Antibody substitutions at the surface of a DUF1326 protein

The target was a DUF1326 domain-containing protein. Its binding site consisted mostly of loops, with a few strand residues alongside, and the binder was an antibody Fv.

Target sequence: MLRFGQPAAAHDAPTGWSYPFACCANYDCQEVPDASIVEGARGYEIRKTGELIPMSDKRVRQSPDGKFHWCAHQAGLDAGMTICLFVPPRGF

Starting Fv: VH: QVQLVQSGAEVKKPGSSVKVSCKASGGIFERSTFSWVRQAPGQGLEYLGWIALVLDKTKYNEKFKGRVTITADKSTSTAYMELSSLRSEDTAVYYCARQIFVSSGNSRPLYWGQGTMVTVSS VL: DVVMTQSPLSLPVTLGQPASISCRSSQSLLRSYGITSLYWFQQRPGQSPRRLIYKVSNRDSGVPDRFSGSGSGTDFTLKISRVEAEDVGVYYCMQSVQVIETFGQGTKLEIK

Structure prediction before any mutation:
């Protein structure tokens, strides 16, 4: 009996977990340095774009590896718009 | 108060190159994507490519790959498109367009330059 | 490449009457994360293009509510509920799912 392994996805995180399909179609996600994301009273700011993501935004997801991961559109008119943002657990 | 001002009309011989500039004012320059779109006389719109400064990423239409170079200069707030090995069918109005990020909202404002007529004739 | 096909290419309309423009893509424009990257542009005579609709049905800032977009998958429609004189121009659909973005052929709207 053949066993199907998990697909080798082009959207695996460097630390070995897979980005959900709702966040990543094709290399849309990457691990980013902590300095790339500014947390403030109004939410998370993507430093490169200035986009503000409120804490309650459905695109905000808990990071399974404690690192920031930014999933963004990679094409033309939508380039740089956030699809998902994975954040470390709050409490520090 | 975002403005895009393109360089003036050009007349070129076949086989030469043209470099069109797009001077941007307003907003944060590096929080932009600049697109280049052309329109031949009486024809529709055609993408040449874009530079997404927010991603440090540039993409070209494969139809023009090898002939199109898109760059940006932060120090002068100017985007550029260079088209080499010009042919008569490259005669068109060339537009730059700029997407800029604002801190909120689901869309980014899109601004257009006035267009640059490039005529290729012998 | 994604081919965008518009219908009709020429659209004479009486002032105050509705207008409808069809756009069909050679591939689905639905992304895995649920966004359909289909846009509508207007180009008035002698002017640069202007975005009207983003992501199928969302009006850009300053676009009158007589403009509406709809559709899914491969079939999309731009409607103008009551055509005004200022609506004269060429309308383009555009996809932004695959690099590079491609436009439809354009639909020329004229007042008859």
């Amino acid at each position: 009996m053949l066993r199907f392994g998990q697909p080798a996805a082009a959207h695996d995180a460097p630390t070995g977990w897979s980005y959900p399909f709702a966040c990543c179609a094709n290399y849309d996600c990457q691990e980013v340095p902590d300095a790339s994301i500014v947390e403030g009273a109004r939410g998370y700011e993507i430093r490169k774009t200035g986009e503000l993501i409120p804490m309650s935004d459905k695109r905000v997801r808990q990071s399974p590896d404690g690192k920031f991961h930014w999933c963004a559109h990679q094409a033309g008119l939508d380039a740089g718009m956030t699809i998902c943002l994975f954040v470390p657990p709050r409490g520090f | 108060q975002v403005q895009l001002v393109q360089s003036g009309a050009e007349v070129k011989k076949p086989g030469s190159s043209v470099k069109v500039s797009c001077k941007a004012s307003g907003g944060i320059f590096e929080r932009s994507t600049f697109s280049w779109v052309r329109q031949a006389p009486g024809q529709g719109l055609e993408y040449l490519g874009w530079i997404a400064l927010v991603l440090d990423k540039t993409k070209y239409n494969e139809k023009f790959k090898g002939r199109v170079t898109i760059t940006a200069d932060k120090s002068t707030s100017t985007a550029y498109m260079e088209l080499s090995s010009l042919r008569s069918e490259d005669t068109a109005v060339y537009y730059c367009a700029r997407q800029i990020f604002v801190s909120s909202g689901n869309s980014r404002p899109l601004y257009w330059g006035q267009g640059t007529m490039v005529t290729v004739s012998s | 490449d994604v081919v965008m096909t518009q219908s009709p290419l020429s659209l004479p309309v009486t002032l105050g009457q509705p207008a409808s423009i069809s756009c069909r893509s050679s591939q689905s424009l639905l992304r895995s994360y649920g966004i359909t990257s289909l846009y509508w542009f207007q180009q008035r005579p002698g002017q640069s293009p202007r975005r009207l609709i983003y992501k199928v049905s969302n009006r850009d800032s300053g676009v009158p509510d007589r403009f509406s977009g709809s559709g899914s998958g491969t079939d999309f429609t731009l409607k103008i509920s009551r055509v005004e004189a200022e609506d004269v121009g060429v309308y383009y659909c555009m996809q932004s799912v695959q690099v590079i973005e491609t436009f439809g052929q354009g639909t020329k709207l004229e007042i008859k």

All structures and changes in binding described here were computed rather than measured, so they may be mistaken. HC and LC mark the antibody's heavy and light chains, each numbered sequentially, and residues without a prefix belong to the target.

In the starting model, the HC loops lay against R47 to L52, both chains met the stretch from H73 to M81, and the first LC loop reached A22 and A25. Each mutant was built from, and compared with, the best design so far, called the reference.

1. HC R31H + LC V99D was predicted to bind more tightly than the start. The arginine had formed a salt bridge with E45 and a hydrogen bond to the R47 backbone. Histidine gave up the bridge but hydrogen-bonded along the backbone of R47, K48 and T49, suggesting that a compact polar ring suited this loop. LC D99 made no consistent contact, although its contribution could not be separated. This mutant became the reference.

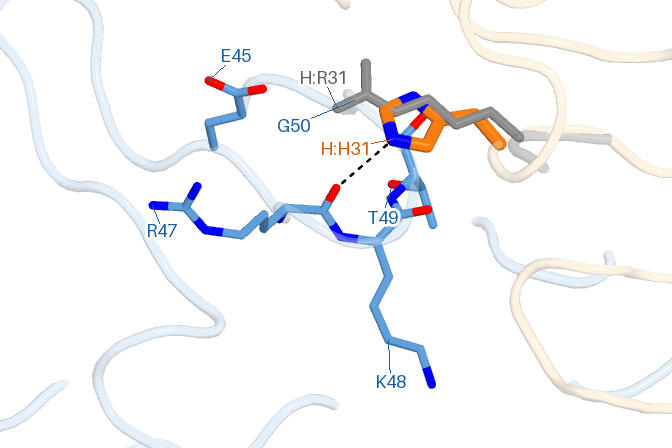
HC R31H is shown with the old side chain in gray, the new one in orange, and target residues E45 and R47 to G50 in blue. Only one of the repeated predictions is pictured each time, with dashes for its possible hydrogen bonds; the discussion ignores those that don't recur across predictions.

2. With HC Q99F + LC Y33D, predicted binding was reduced. Phenylalanine still touched L77 but had no polar group to preserve the glutamine's hydrogen bond to that backbone. LC Y33 had rested against A22, A25, H73 and I83, whereas aspartate only hydrogen-bonded to H73. A new salt bridge from LC R31 to D78 apparently did not make up for these losses.

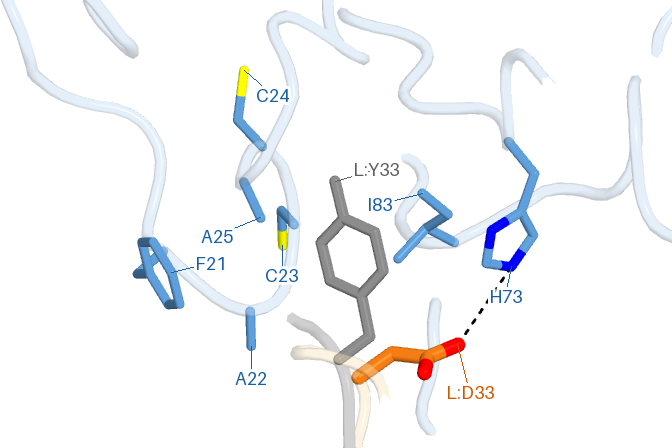
LC Y33D is shown beside target residues F21 to A25, H73 and I83.

3. HC H31W + HC G105F was predicted to bind much more weakly. Tryptophan kept the hydrogen bond to the R47 backbone but lost those to K48 and T49, perhaps because its larger ring sat differently. HC G105 had paired backbone to backbone with L52, while phenylalanine found no lasting contact. Glycine allows backbone shapes that other residues resist, so the loop may have shifted.

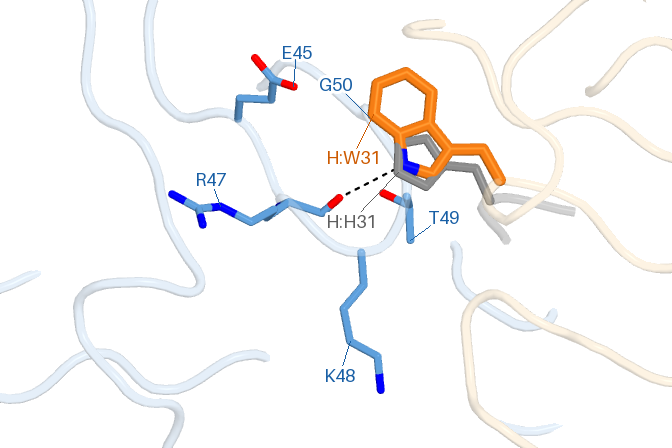
HC H31W appears with target residues E45 and R47 to G50.

4. Predicted binding was greatly reduced for HC H31S + LC V97L. Serine only grazed T49, probably being too short to reach the backbone groups that histidine had engaged. Neither valine nor leucine at LC 97 made sustained contact with the target. The loss of histidine was the more visible explanation, but an indirect effect of the leucine remained possible.

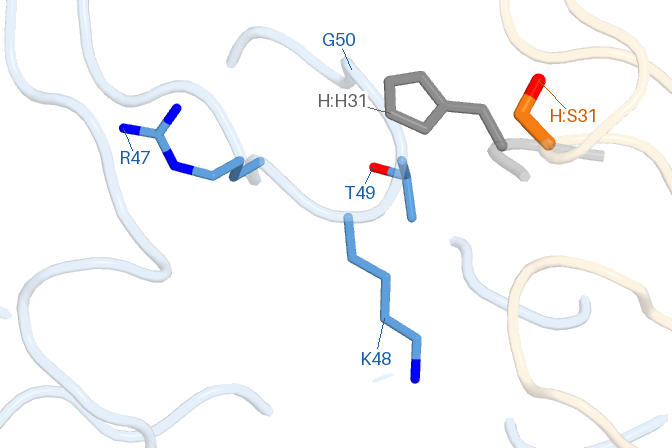
HC H31S is drawn against target residues R47 to G50.

5. LC R31H + LC V97S left predicted binding essentially unchanged, and the reference was kept. The arginine had brushed H73, and the histidine brushed A25 instead. LC 97 again had no stable contact, so in this setting neither position seemed to have much to lose.

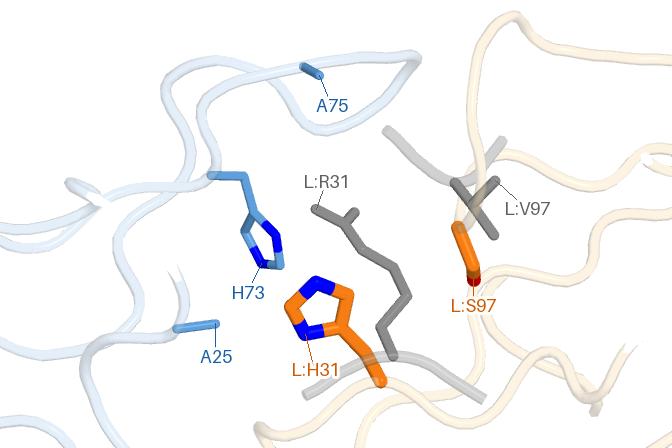
LC R31H and LC V97S are shown with target residues A25, H73 and A75.

6. HC R108K + LC Y33D was predicted to bind more weakly. Lysine preserved the positive charge and the contact with M81, but not the hydrogen bonds that arginine had made to the L77 and A79 backbone. As in mutant 2, aspartate at LC 33 traded broad aromatic contact for a hydrogen bond to H73. The repetition cast suspicion on the aspartate, though it was never tested alone.

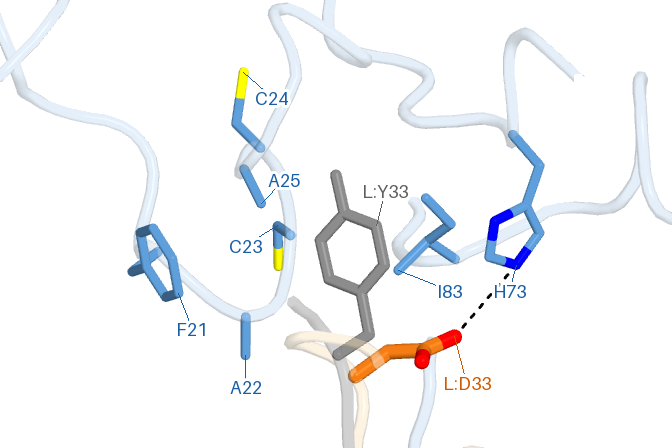
LC Y33D appears among target residues F21 to A25, H73 and I83.

7. For LC S32F + LC Y33F, predicted binding was sharply reduced. The contact at LC 32 moved from A25 to F21. The ring at LC 33 kept A22 and I83 and picked up F21, C23 and C24, but left A25 and H73. Adjacent phenylalanines may have pushed the loop into a poorer position, although the contacts did not clearly account for so large a drop.

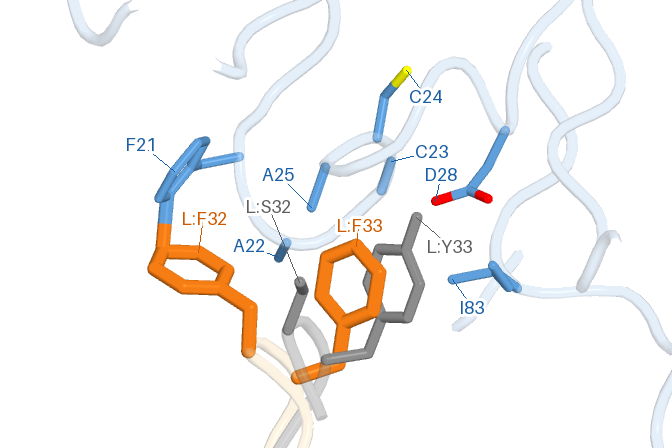
LC S32F and LC Y33F are drawn with target residues F21 to A25, D28 and I83.

8. HC E30D + LC S96N was predicted to bind far more weakly. Either acid at HC 30 only skimmed K48. LC S96 had hydrogen-bonded to the L77 backbone, whereas asparagine bonded to D78, and LC Y39 lost its contact with L77. The larger amide may have disturbed the close fit around that target leucine.

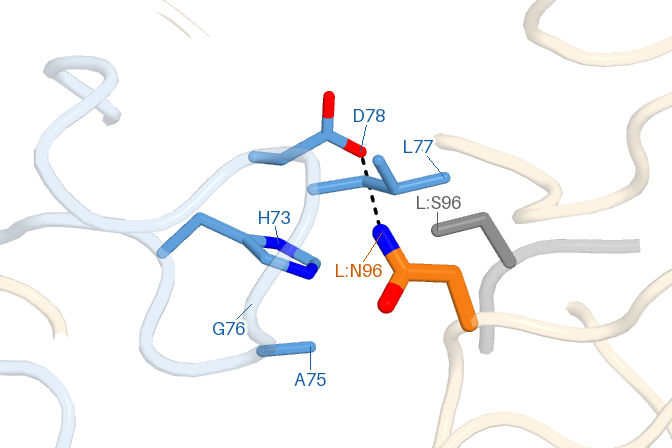
LC S96N is shown near target residues H73 and A75 to D78.

9. HC V54I + HC R108M greatly reduced predicted binding. In the reference, HC V54 had touched T49 and hydrogen-bonded through its backbone to K48, while HC R108 had touched M81 and bonded to the L77 and A79 backbone. A methionine side chain cannot donate such bonds, but the mutant could not be placed reliably on the target, so the cause remained unknown.

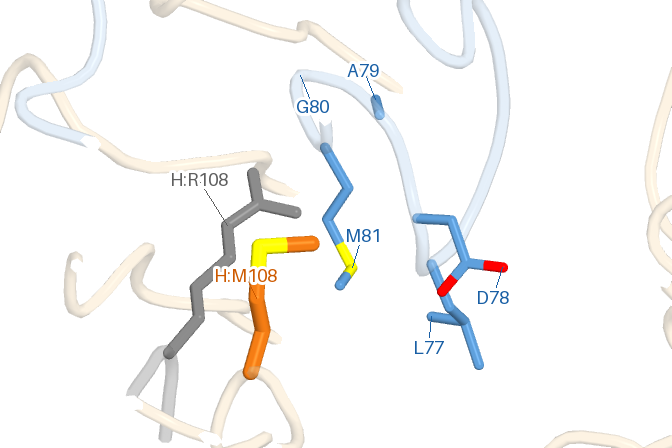
HC R108M is shown with target residues L77 to M81.

10. Predicted binding was reduced with HC H31R + HC F101P. The restored arginine kept the hydrogen bond to the R47 backbone but lost those to K48 and T49. HC F101 had lain across T49, E51 and M81, whereas proline scarcely reached T49. Removing the aromatic surface and constraining the loop could both have added to the cost of losing histidine.

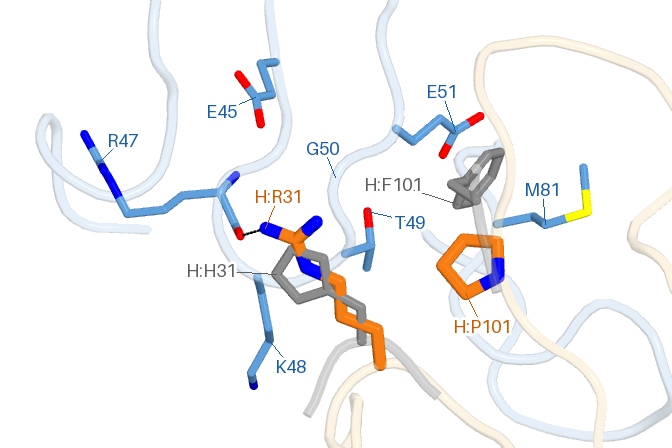
HC H31R and HC F101P appear with target residues E45, R47 to E51 and M81.

11. HC V54E + LC Y33F was predicted to bind about as tightly as the reference, which stayed in place. Glutamate kept the valine's contact with T49 but not its backbone hydrogen bond to K48. Phenylalanine retained the tyrosine's partners and added C23, C24 and D28. This suggested that the ring mattered more than its hydroxyl, and that mutant 7 had suffered from LC S32F or from the pairing.

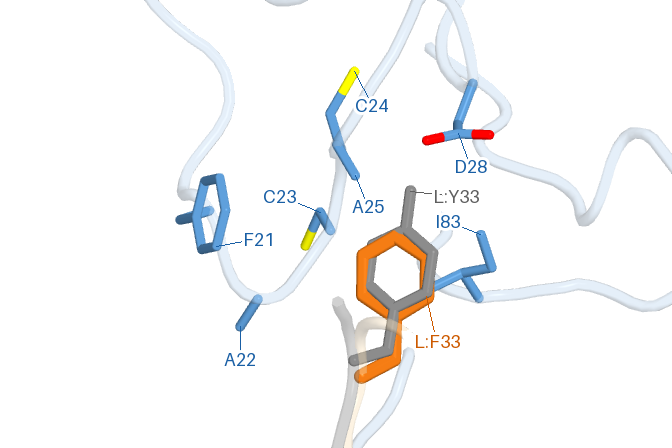
LC Y33F is drawn beside target residues F21 to A25, D28 and I83.

12. With HC H31E + LC R31W, predicted binding was severely reduced. No trustworthy arrangement of the complex emerged, so the new contacts could not be read. Charged glutamate cannot donate hydrogen bonds to backbone carbonyls as histidine can, which might have mattered at R47 to T49. Tryptophan also added a bulky ring where LC R31 had only lightly touched H73.

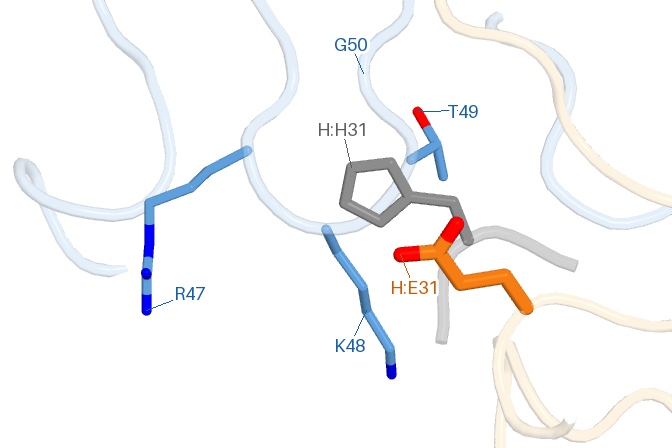
HC H31E is shown with target residues R47 to G50.

13. HC K57S + LC S32G made little difference to predicted binding and was not carried forward. Serine lost the lysine's hydrogen bond to Q74, and glycine loosened the contact with A25. Both interactions appeared dispensable, although a new hydrogen bond from the HC S104 backbone to R42 may have compensated.

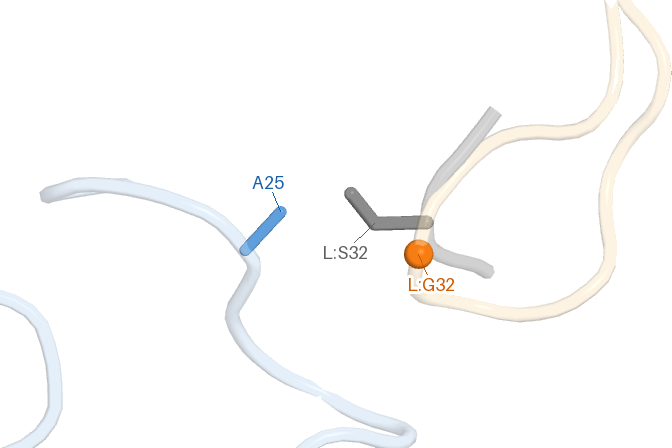
LC S32G appears next to target residue A25.

14. HC R108Y + LC I35D improved predicted binding. Tyrosine gave up the arginine's bonds to the L77 and A79 backbone, but stayed on M81 and both lay against and hydrogen-bonded to E51. LC 35 remained at the fringe of H73. Elsewhere, HC T33 bonded to the A79 backbone and LC R31 formed a salt bridge with D78, while HC Q99 let go of L77 and HC G105 of L52. The gain may have come from this wider rearrangement. Both substitutions entered the reference.

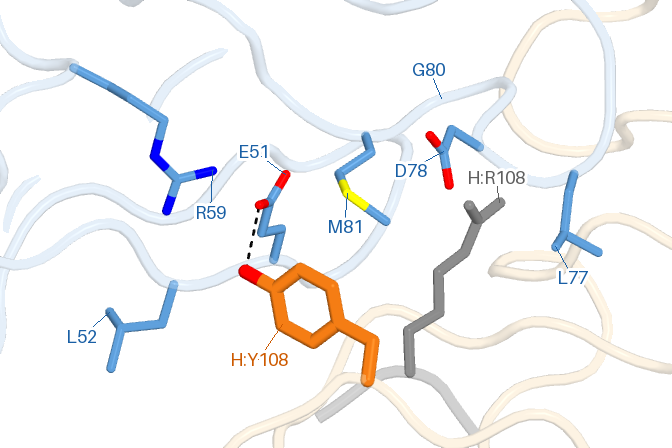
HC R108Y is drawn with target residues E51, L52, R59, L77, D78, G80 and M81.

15. Predicted binding was about the same for HC Y108I + LC Y33F, so the reference was retained. Isoleucine lost E51 but touched D78 and M81. Phenylalanine lost the hydrogen bond to D28 that LC Y33 made in this reference, along with some packing, but kept C24, A25, H73 and I83. Neither hydroxyl seemed essential, though new bonds from HC Q99 to the G76 and L77 backbone may have offset the losses.

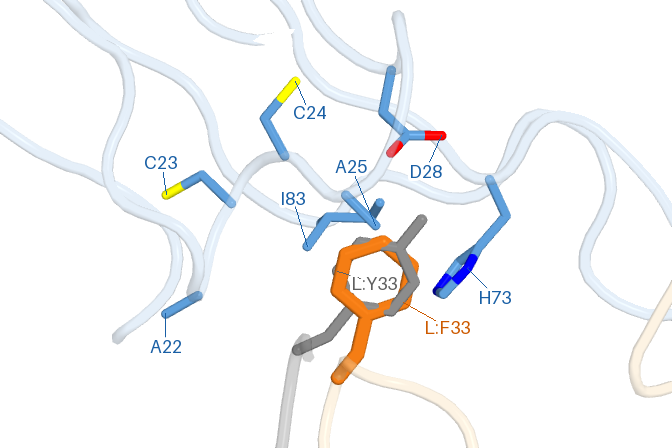
LC Y33F is shown among target residues A22 to A25, D28, H73 and I83.

16. LC S37A + LC E101P was predicted to bind more tightly. LC 37 had no persistent contact before or after. Proline stayed against G76 and dropped the glutamate's hydrogen bond to the L77 backbone, which LC S96 now engaged. LC D99 also settled against A75 and paired its backbone with that of G76. Proline may have held the loop in a suitable shape, but the alanine could have helped indirectly. Both substitutions were kept.

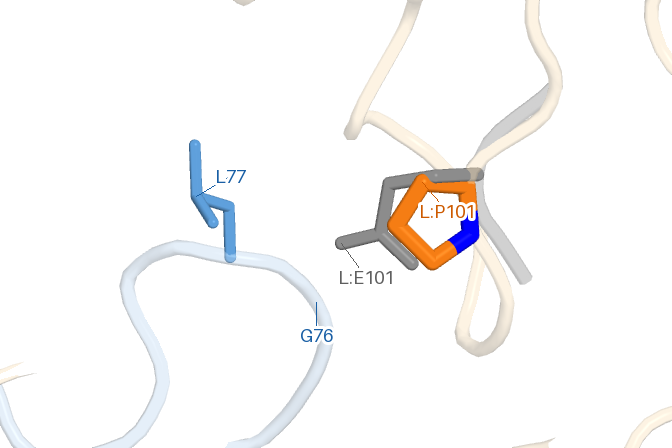
LC E101P appears beside target residues G76 and L77.

Mutant 16 was the best design overall and was predicted to bind much more tightly than the start. It carried HC R31H + HC R108Y + LC I35D + LC S37A + LC V99D + LC E101P.

Final Fv: VH: QVQLVQSGAEVKKPGSSVKVSCKASGGIFEHSTFSWVRQAPGQGLEYLGWIALVLDKTKYNEKFKGRVTITADKSTSTAYMELSSLRSEDTAVYYCARQIFVSSGNSYPLYWGQGTMVTVSS VL: DVVMTQSPLSLPVTLGQPASISCRSSQSLLRSYGDTALYWFQQRPGQSPRRLIYKVSNRDSGVPDRFSGSGSGTDFTLKISRVEAEDVGVYYCMQSVQDIPTFGQGTKLEIK

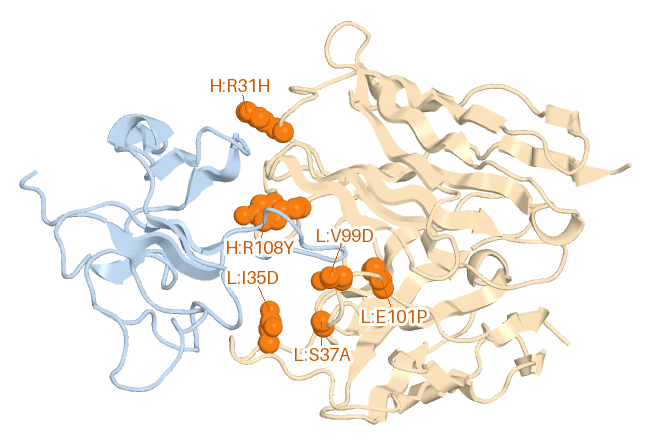
The whole final complex is shown with the target in pale blue, the binder in pale orange, and side chains that differ from the start as orange spheres.

Because substitutions came in pairs, preferences at single positions remained inferences. The predictions favored a binder that hydrogen-bonded to the target's exposed loop backbone and covered the nearby nonpolar surfaces. Histidine was preferred at HC 31, facing R47 to T49. Aromatic rings suited HC 101, across T49 and M81, and LC 33, where tyrosine or phenylalanine covered A25, H73 and I83. At HC 108, tyrosine or isoleucine served against M81, and a positive charge was not required.

Around A75 to D78, the favored arrangement had a small serine at LC 96 and proline at LC 101. HC L110, LC Y39 and LC M94 surrounded L77, while LC R31 and LC Y39 gave D78 polar partners. HC 57 appeared more forgiving.

The predictions argued against replacing HC H31 with arginine, tryptophan, serine or glutamate, and against aspartate at LC 33, proline at HC 101, asparagine at LC 96 and neighboring phenylalanines at LC 32 and LC 33. They also disfavored HC V54I + HC R108M, for reasons the models left unexplained.